Q: The target is urease accessory protein UreD from Micrococcales: MVSLPAILTPHAVTVRRLTGEGAHGPVHAGPVTLRRVRVEATTRLVRDRTGAETTSTARLFTRPEHGPVPPGSLVLLDEGTALERWATVISAAHQYTPPAPEHYDHALT

The starting binder is a nanobody, numbered sequentially: QLQLVESGGGLVQAGGSMRLSCAASRNFEESFMGWHRQAPGKQRELVAKIIYERIYYADSVKGRFTISRDNTKNTVYLQMNSLKVEDTAVYYCAAQDFNTAREYWGQGTQVTVSS

Predicted starting complex, target first:
């Protein structure tokens, strides 16, 4: 039961999880605030769920208790500032290499 | 798709006023809306942004510029008062649909402030 340290997870984000596809495109759940997460500003090329190259400009690290934030979910970054924006989850990876803390690493647009 | 078209730019003397308009091709009530500018040789910078009911301004324009919107005309405005030579730039309208996170940009309108 090893968790990411609080000092490394000082951030909060609002997420709208992808729940399905409707007649007018993706369907997302209502907003939920995830606390004690980590957001990093990092630019890199990644592949999305269709295999297409997409630029990622941020990463989100969550704990197992936060639950899944699947690709296609929306993440509100920089809430309460002029930089506030929605990002899309491009990919998500389960990181579980004991004795390091278990977490999920999300590439964001 | 959302298309954005800026208008209202041109030449103005320092101390003058100018209003930019950004016409959207469809309703934008579910979008963040903003104005950015890029001066020659500089990076594009945020000028003003509407995020839900909140409005943000860059420090350099606070008190001089006002962003507003008219949802019945699908138009966002930037009222620019007390213009300075440093305000010379191409001004871009931008939107982000908060249901899809897609970003849309206009082609820009030139504002030139002469002393």
């Amino acid at each position: 039961m090893v968790s990411l340290p609080a000092i490394l997870t000082p951030h909060a984000v609002t997420v709208r999880r992808l729940t399905g596809e409707g007649a007018h495109g993706p369907v997302h759940a209502g907003p939920v605030t995830l606390r004690r997460v980590r957001v990093e500003a990092t630019t890199r090329l990644v592949r999305d769920r269709t295999g297409a190259e997409t630029t990622s400009t941020a990463r989100l690290f969550t704990r197992p208790e936060h639950g899944p934030v699947p690709p296609g979910s929306l993440v509100l970054l920089d809430e309460g500032t002029a930089l506030e924006r929605w990002a899309t989850v491009i990919s998500a990876a389960h990181q579980y290499t004991p004795p390091a803390p278990e977490h999920y690493d999300h590439a964001l647009t | 798709q959302l298309q954005l078209v800026e208008s209202g730019g041109g030449l103005v003397q320092a101390g003058g006023s100018m209003r930019l308009s950004c016409a959207a091709s469809r309703n934008f009530e579910e979008s963040f809306m903003g104005w950015h500018r890029q001066a020659p040789g500089k990076q594009r910078e945020l000028v003003a942004k509407i995020i839900y009911e909140r409005i943000y301004y860059a420090d350099s324009v606070k008190g001089r510029f006002t962003i507003s919107r008219d949802n019945t005309k699908n138009t966002v405005y930037l009222q620019m008062n007390s213009l300075k030579v440093e305000d010379t730039a191409v001004y871009y309208c931008a939107a982000q649909d908060f249901n899809t996170a897609r970003e849309y940009w206009g082609q820009g309108t030139q504002v030139t402030v002469s002393s």

A: Every structure and binding effect described here is computed rather than measured.

Q: Does a candidate with the binder's Glu29 to Ile and Tyr56 to Phe gain or lose affinity?

A: It loses predicted affinity, so the start remains the reference. Glu29 has no lasting contact, while Tyr56 lies against the target's Gly80, Thr81 and Ala82, hydrogen-bonding to the Gly80 backbone. Removing its hydroxyl may matter, but the candidate cannot be placed reliably.

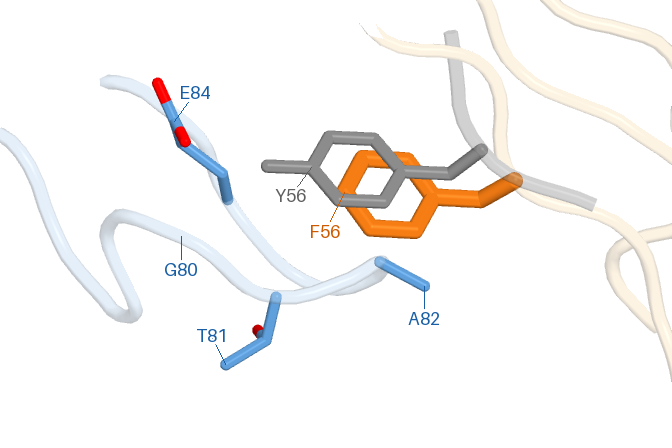
Tyr56 to Phe near target Gly80 to Ala82 and Glu84, with the old side chain gray, the new orange and the target blue. Only one of the repeated predictions is pictured each time, with dashes for its possible hydrogen bonds; the text goes by what most predictions agree on, which may be fewer bonds.

Q: What's the verdict on Ser31 to Asp with Tyr52 to Asp?

A: Favorable: stronger predicted binding, making this the reference. Tyr52 only grazes target Glu84 and Trp86, and neither aspartate makes steady contact, so the effect may be indirect. The binder's Tyr56 shifts its hydrogen bond to target Glu84. Its Phe98 now rests against target Arg16 and bonds to it through the backbone, replacing a bond from binder Asn99.

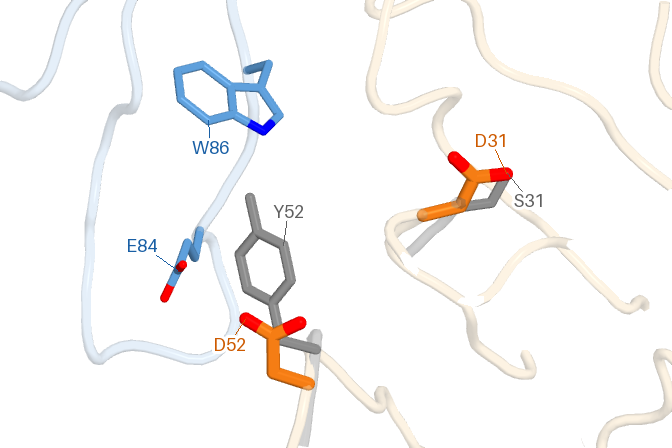
Tyr52 to Asp and Ser31 to Asp, with target Glu84 and Trp86.

Q: Do Phe28 to Ile, Asp52 to Gly and Phe98 to Tyr help or harm?

A: They help predicted binding, and all three join the reference. Positions 28 and 52 have no steady contact before or after, and Tyr98 keeps phenylalanine's contacts with target Arg16 and Trp86. The contacts don't explain the gain.

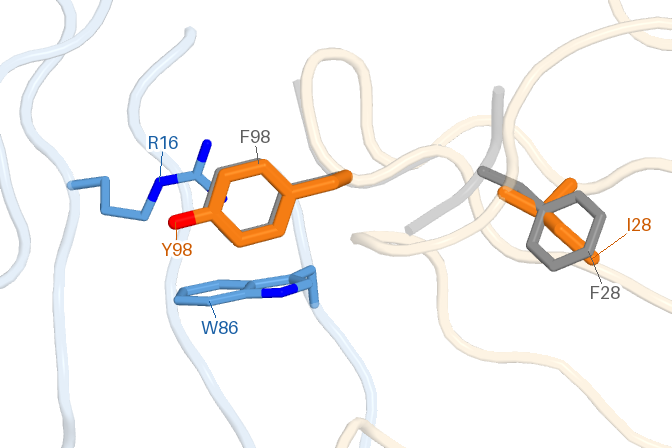
Phe98 to Tyr and Phe28 to Ile, with target Arg16 and Trp86.

Q: Is affinity gained or lost with Phe32 to Tyr, Arg54 to Ser and Tyr56 to Phe?

A: Lost, in the prediction. Tyr32 adds hydrogen bonds to target Glu84 and Trp86 but leaves target Leu76. Meanwhile Glu84 loses its salt bridge from binder Arg54 and its hydrogen bond from Tyr56, which may outweigh the additions.

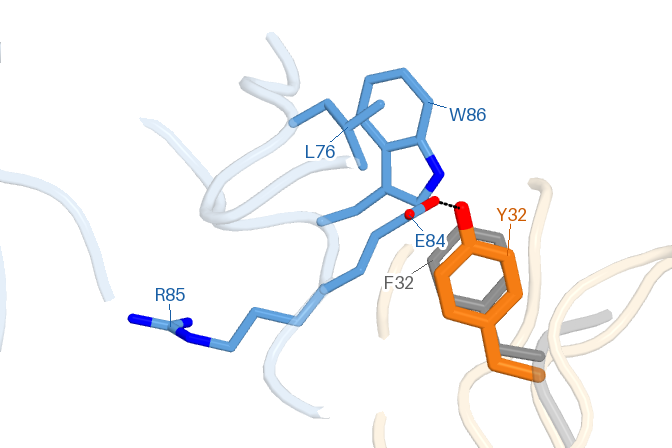
Phe32 to Tyr, with target Leu76, Glu84, Arg85 and Trp86.

Q: What's the verdict on Glu30 to Pro, Arg54 to Gly and Tyr56 to Phe?

A: Unfavorable: weaker modelled binding. Position 30 stays out of the interface, Phe56 still covers the target's loop, and binder Asn99 gains a backbone hydrogen bond to target His28. But target Glu84 again loses the positive charge and hydroxyl that suit its carboxylate, a likely cost.

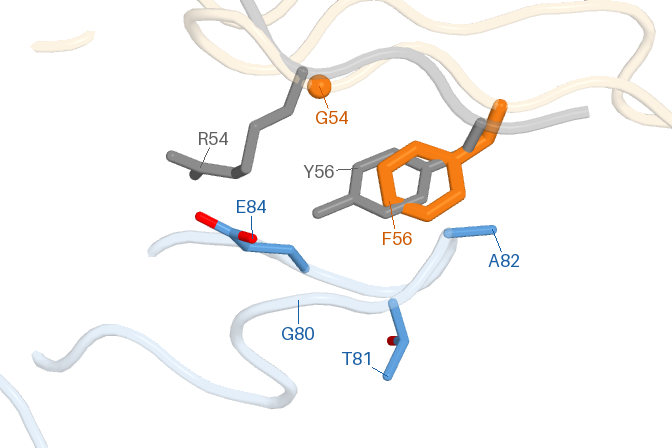
Tyr56 to Phe and Arg54 to Gly, with target Gly80, Thr81, Ala82 and Glu84.

Q: Tell me plainly whether Arg54 to His with Asn99 to Glu helps or harms.

A: It harms predicted binding. Where Asn99 only brushes the target, Glu99 forms a salt bridge with target Arg16 and a backbone hydrogen bond to target His28. His54, shorter and mostly neutral, gives up the bridge to target Glu84, and the new pairing apparently doesn't compensate.

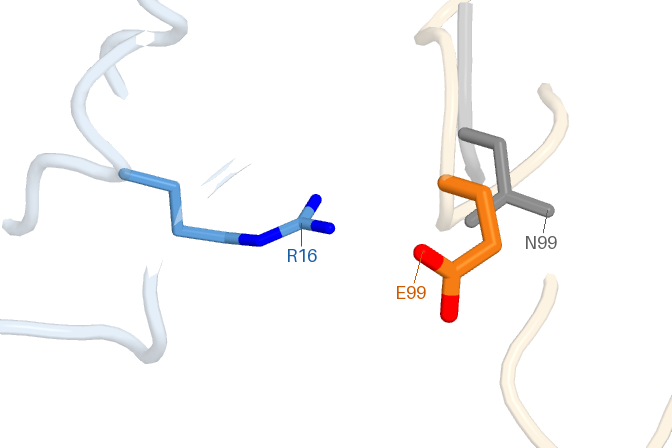
Asn99 to Glu, with target Arg16.

Q: Does affinity rise or fall with Ile51 to Phe and Glu53 to Lys?

A: Neither: predicted affinity is about the same, and the reference stays. Position 51 trades packing against target Glu84 for target Trp86, perhaps an even exchange. Neither residue at 53 engages the target.

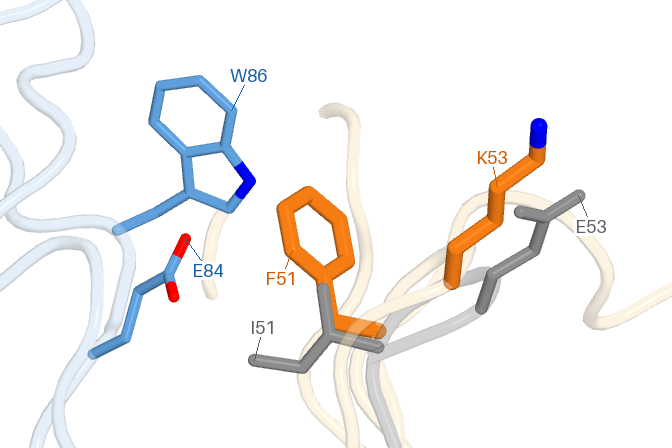
Ile51 to Phe and Glu53 to Lys, with target Glu84 and Trp86.

Q: And the verdict on Phe32 to Ile, Lys49 to Asn and Gln96 to Val?

A: Unfavorable: far weaker predicted binding, with no trustworthy placement. In the reference, Phe32 nestles against target Leu76, Glu84, Arg85 and Trp86. Lys49 hydrogen-bonds to the target backbone at Ala82 and Glu84, and Gln96 does so at Trp86. Asparagine may be too short, and valine's side chain cannot hydrogen-bond.

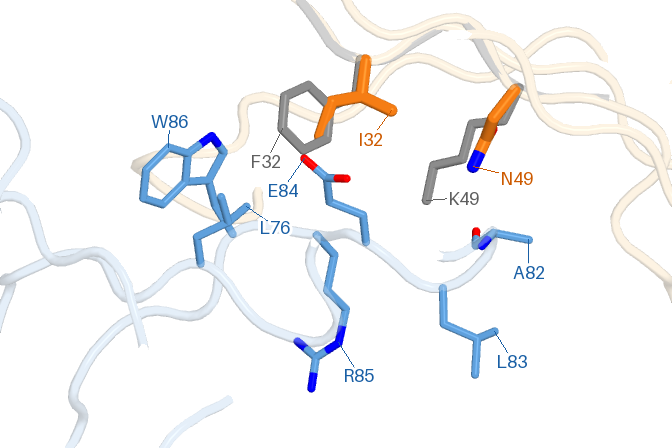
Phe32 to Ile and Lys49 to Asn, laid onto the reference pose near target Leu76, Ala82, Glu84 and Trp86.

Q: Do Glu30 to Asp, Ile51 to Arg and Gly52 to Leu help or harm?

A: They harm predicted binding greatly. Ile51 sits against target Glu84, whereas Arg51 hardly meets it despite the opposite charge. Positions 30 and 52 remain without steady contact. Losing glycine might strain CDR2, but the contacts alone don't explain so large a drop.

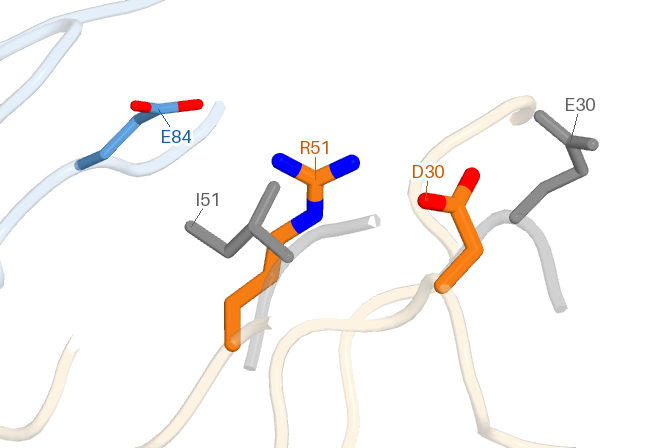
Ile51 to Arg and Glu30 to Asp, with target Glu84.

Q: Does Tyr98 to Asn with Ala101 to Met gain or lose affinity?

A: It loses a great deal of predicted affinity, and its position is uncertain. Both original residues lie against target Trp86, and Tyr98 also against target Arg16. Asparagine probably offers too little surface, while methionine may crowd the site.

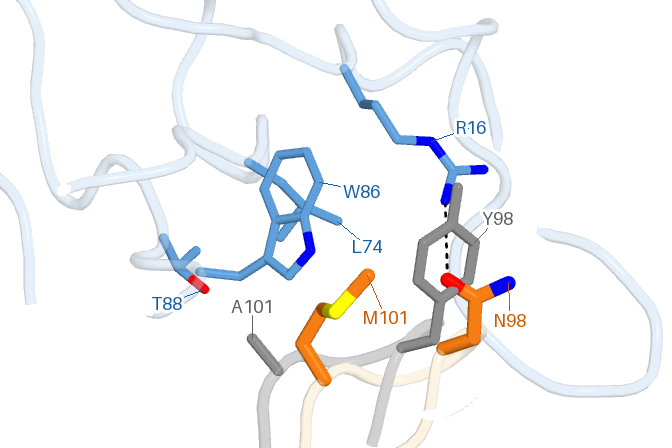
Ala101 to Met and Tyr98 to Asn, with target Arg16, Leu74, Trp86 and Thr88.

Q: How do Ile51 to Phe, Tyr56 to Leu and Asn99 to Asp fare?

A: Unfavorably: binding is expected to be far weaker, and no dependable complex emerges. Phe51 appears tolerated in an earlier candidate and Asn99 is peripheral, so suspicion falls on Leu56. It lacks tyrosine's flat ring for the target's loop and its hydroxyl for target Glu84.

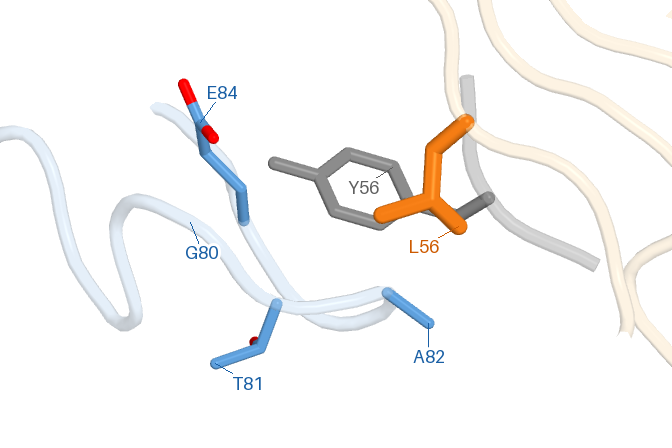
Tyr56 to Leu, with target Gly80, Thr81, Ala82 and Glu84.

Q: Does Phe32 to Ile with Tyr98 to Gln help or harm?

A: It harms computed binding severely. Ile32 retains only target Arg85, and Gln98 only target Trp86. Binder Asn99 picks up a hydrogen bond to target Arg16, but Tyr56 loses its bond to target Glu84. The aromatic rings seem to span neighbours that smaller side chains cannot.

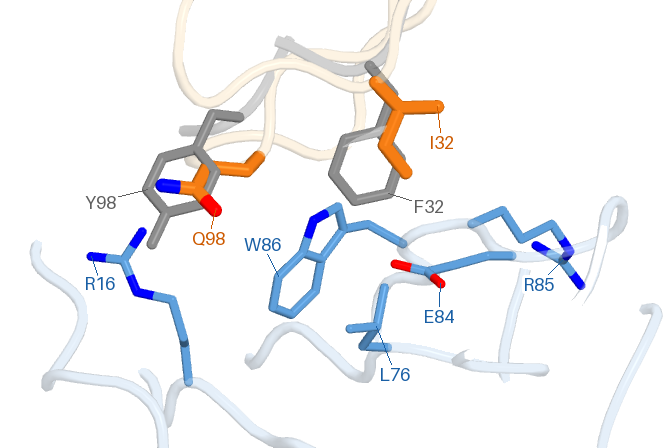
Phe32 to Ile and Tyr98 to Gln, with target Arg16, Leu76, Glu84, Arg85 and Trp86.

Q: Which way does affinity go with Tyr56 to His and Tyr98 to Ala?

A: Sharply down, in the prediction. His56 hydrogen-bonds to the target backbone at Thr81 and Ala82 but lets go of Gly80 and Glu84. Ala98 keeps its backbone bond to target Arg16 yet loses the packing there and on Trp86. Binder Asn99 adds bonds to target Arg16 and His28, so new hydrogen bonds seem a poor substitute for the tyrosines.

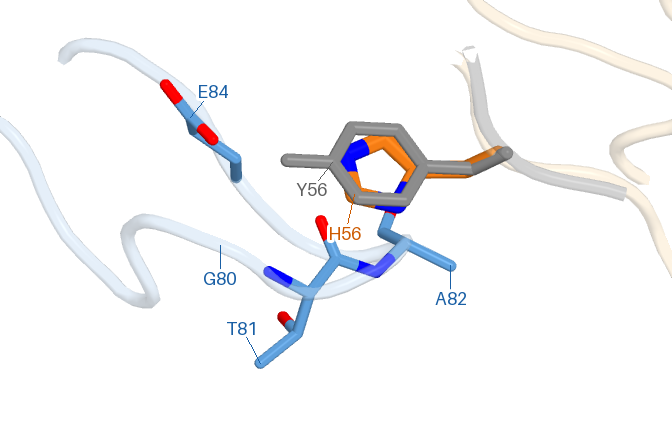
Tyr56 to His, with target Gly80, Thr81, Ala82 and Glu84.

Q: What's the verdict on Tyr56 to Lys, Tyr98 to Trp and Thr100 to Pro?

A: Unfavorable: much weaker modelled binding, with the new contacts unresolved. Lysine removes the ring from the target's loop, tryptophan may be too bulky beside target Arg16 and Trp86, and proline could distort CDR3 where Thr100 meets target Pro26.

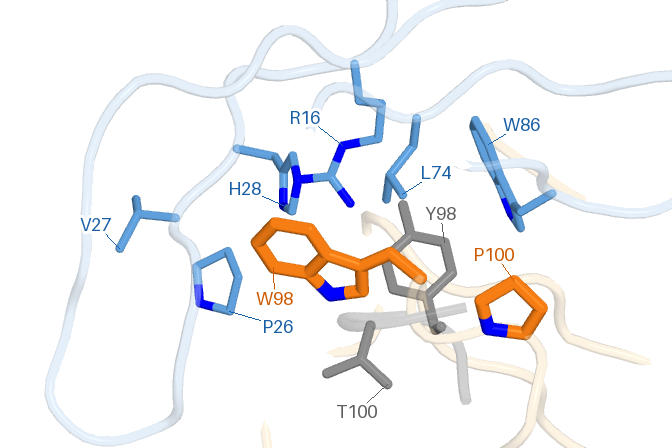
Tyr98 to Trp and Thr100 to Pro, with target Arg16, Pro26, His28 and Trp86.

Q: Do Asp31 to Ser, Arg54 to Gly and Tyr56 to Phe help or harm?

A: They do great harm to predicted binding and leave the placement uncertain. The mutations at 54 and 56 remove groups that hold target Glu84. That pair costs less alongside Glu30 to Pro, hinting that Asp31 matters even without steady contact.

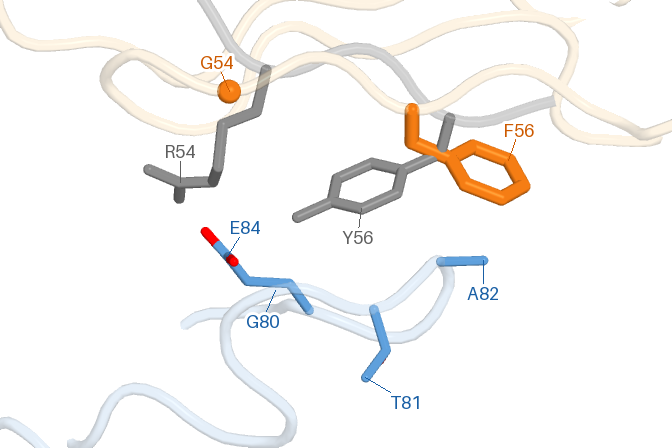
Tyr56 to Phe and Arg54 to Gly, with target Gly80, Thr81, Ala82 and Glu84.

Q: Is affinity gained or lost with Phe32 to Leu, Ile51 to Met and Arg54 to Asn?

A: The predicted loss is large. Leu32 keeps only target Glu84, while Met51 moves from that residue to target Leu76 and Trp86. Asn54 swaps the salt bridge for a hydrogen bond to target Glu79, and binder Tyr56 loses target Gly80 and Glu84. The grip around Glu84 appears to loosen.

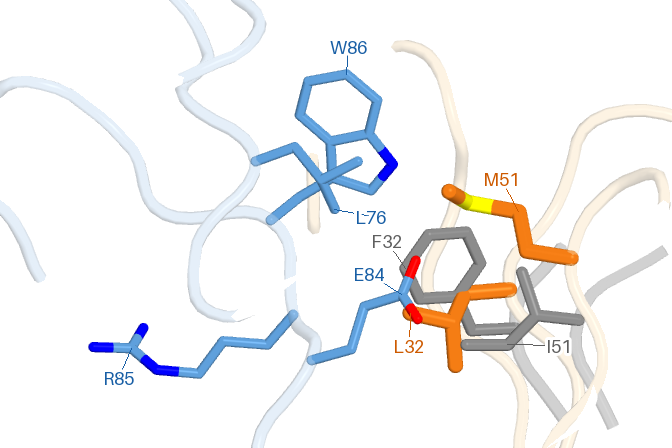
Phe32 to Leu and Ile51 to Met, with target Leu76, Glu84, Arg85 and Trp86.

Q: What's the verdict on Lys49 to Gly with Tyr56 to Asp?

A: Unfavorable: far weaker predicted binding, without a reliable arrangement. Glycine cannot supply lysine's hydrogen bonds to the target backbone at Ala82 and Glu84. Aspartate lacks the ring that covers the loop and may repel Glu84.

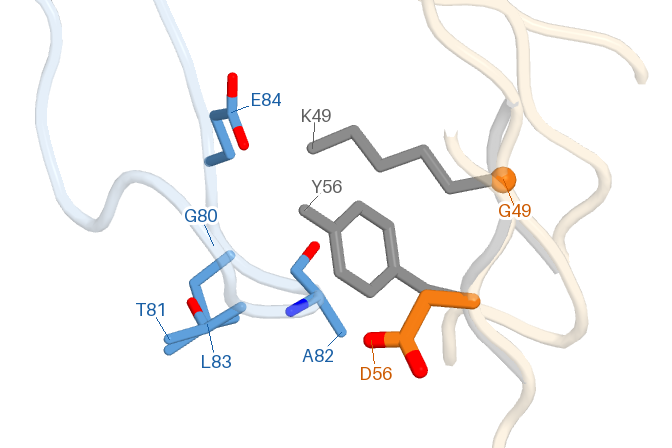
Tyr56 to Asp and Lys49 to Gly, laid onto the reference pose near target Gly80 through Glu84.

Q: Which candidate is best overall?

A: The third, which differs from the start by Phe28 to Ile, Ser31 to Asp, Tyr52 to Gly and Phe98 to Tyr. It is predicted to bind far better than the start, with moderate confidence in its interface. Its sequence is: QLQLVESGGGLVQAGGSMRLSCAASRNIEEDFMGWHRQAPGKQRELVAKIIGERIYYADSVKGRFTISRDNTKNTVYLQMNSLKVEDTAVYYCAAQDYNTAREYWGQGTQVTVSS

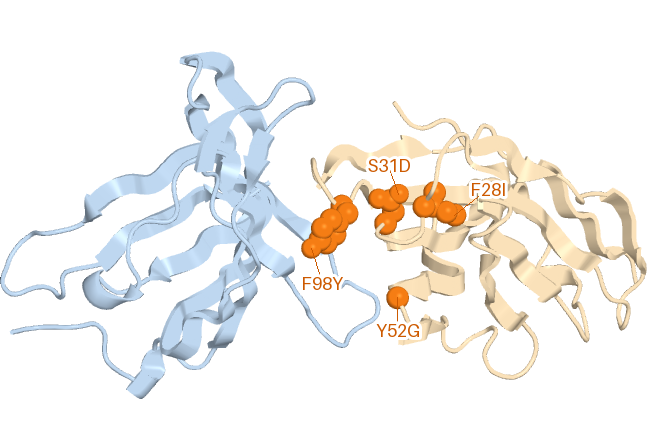
The final complex, with the target pale blue, the binder pale orange and side chains that differ from the start as orange spheres.

Q: What does this target want from a binder?

A: The predictions favor aromatic packing combined with polar partners for target Glu84, though mutations come in groups, so individual roles are inferred. Along the target's loop from Gly80 through Glu84, they favor the binder's Tyr56 for its ring and hydroxyl, Arg54 for a salt bridge and Lys49 for reaching the backbone. Around target Trp86, they favor the binder's aromatic Phe32, hydrogen-bonding Gln96 and small Ala101, plus tyrosine or phenylalanine at 98 to reach target Arg16 as well. Binder position 51 seems to accept isoleucine or phenylalanine, and Asp31 and Gly52 may help indirectly.

The predictions disfavor candidates that replace the rings at 32, 56 or 98 with non-aromatic side chains, or that strip Glu84 of its partners, even when new hydrogen bonds or a salt bridge form elsewhere.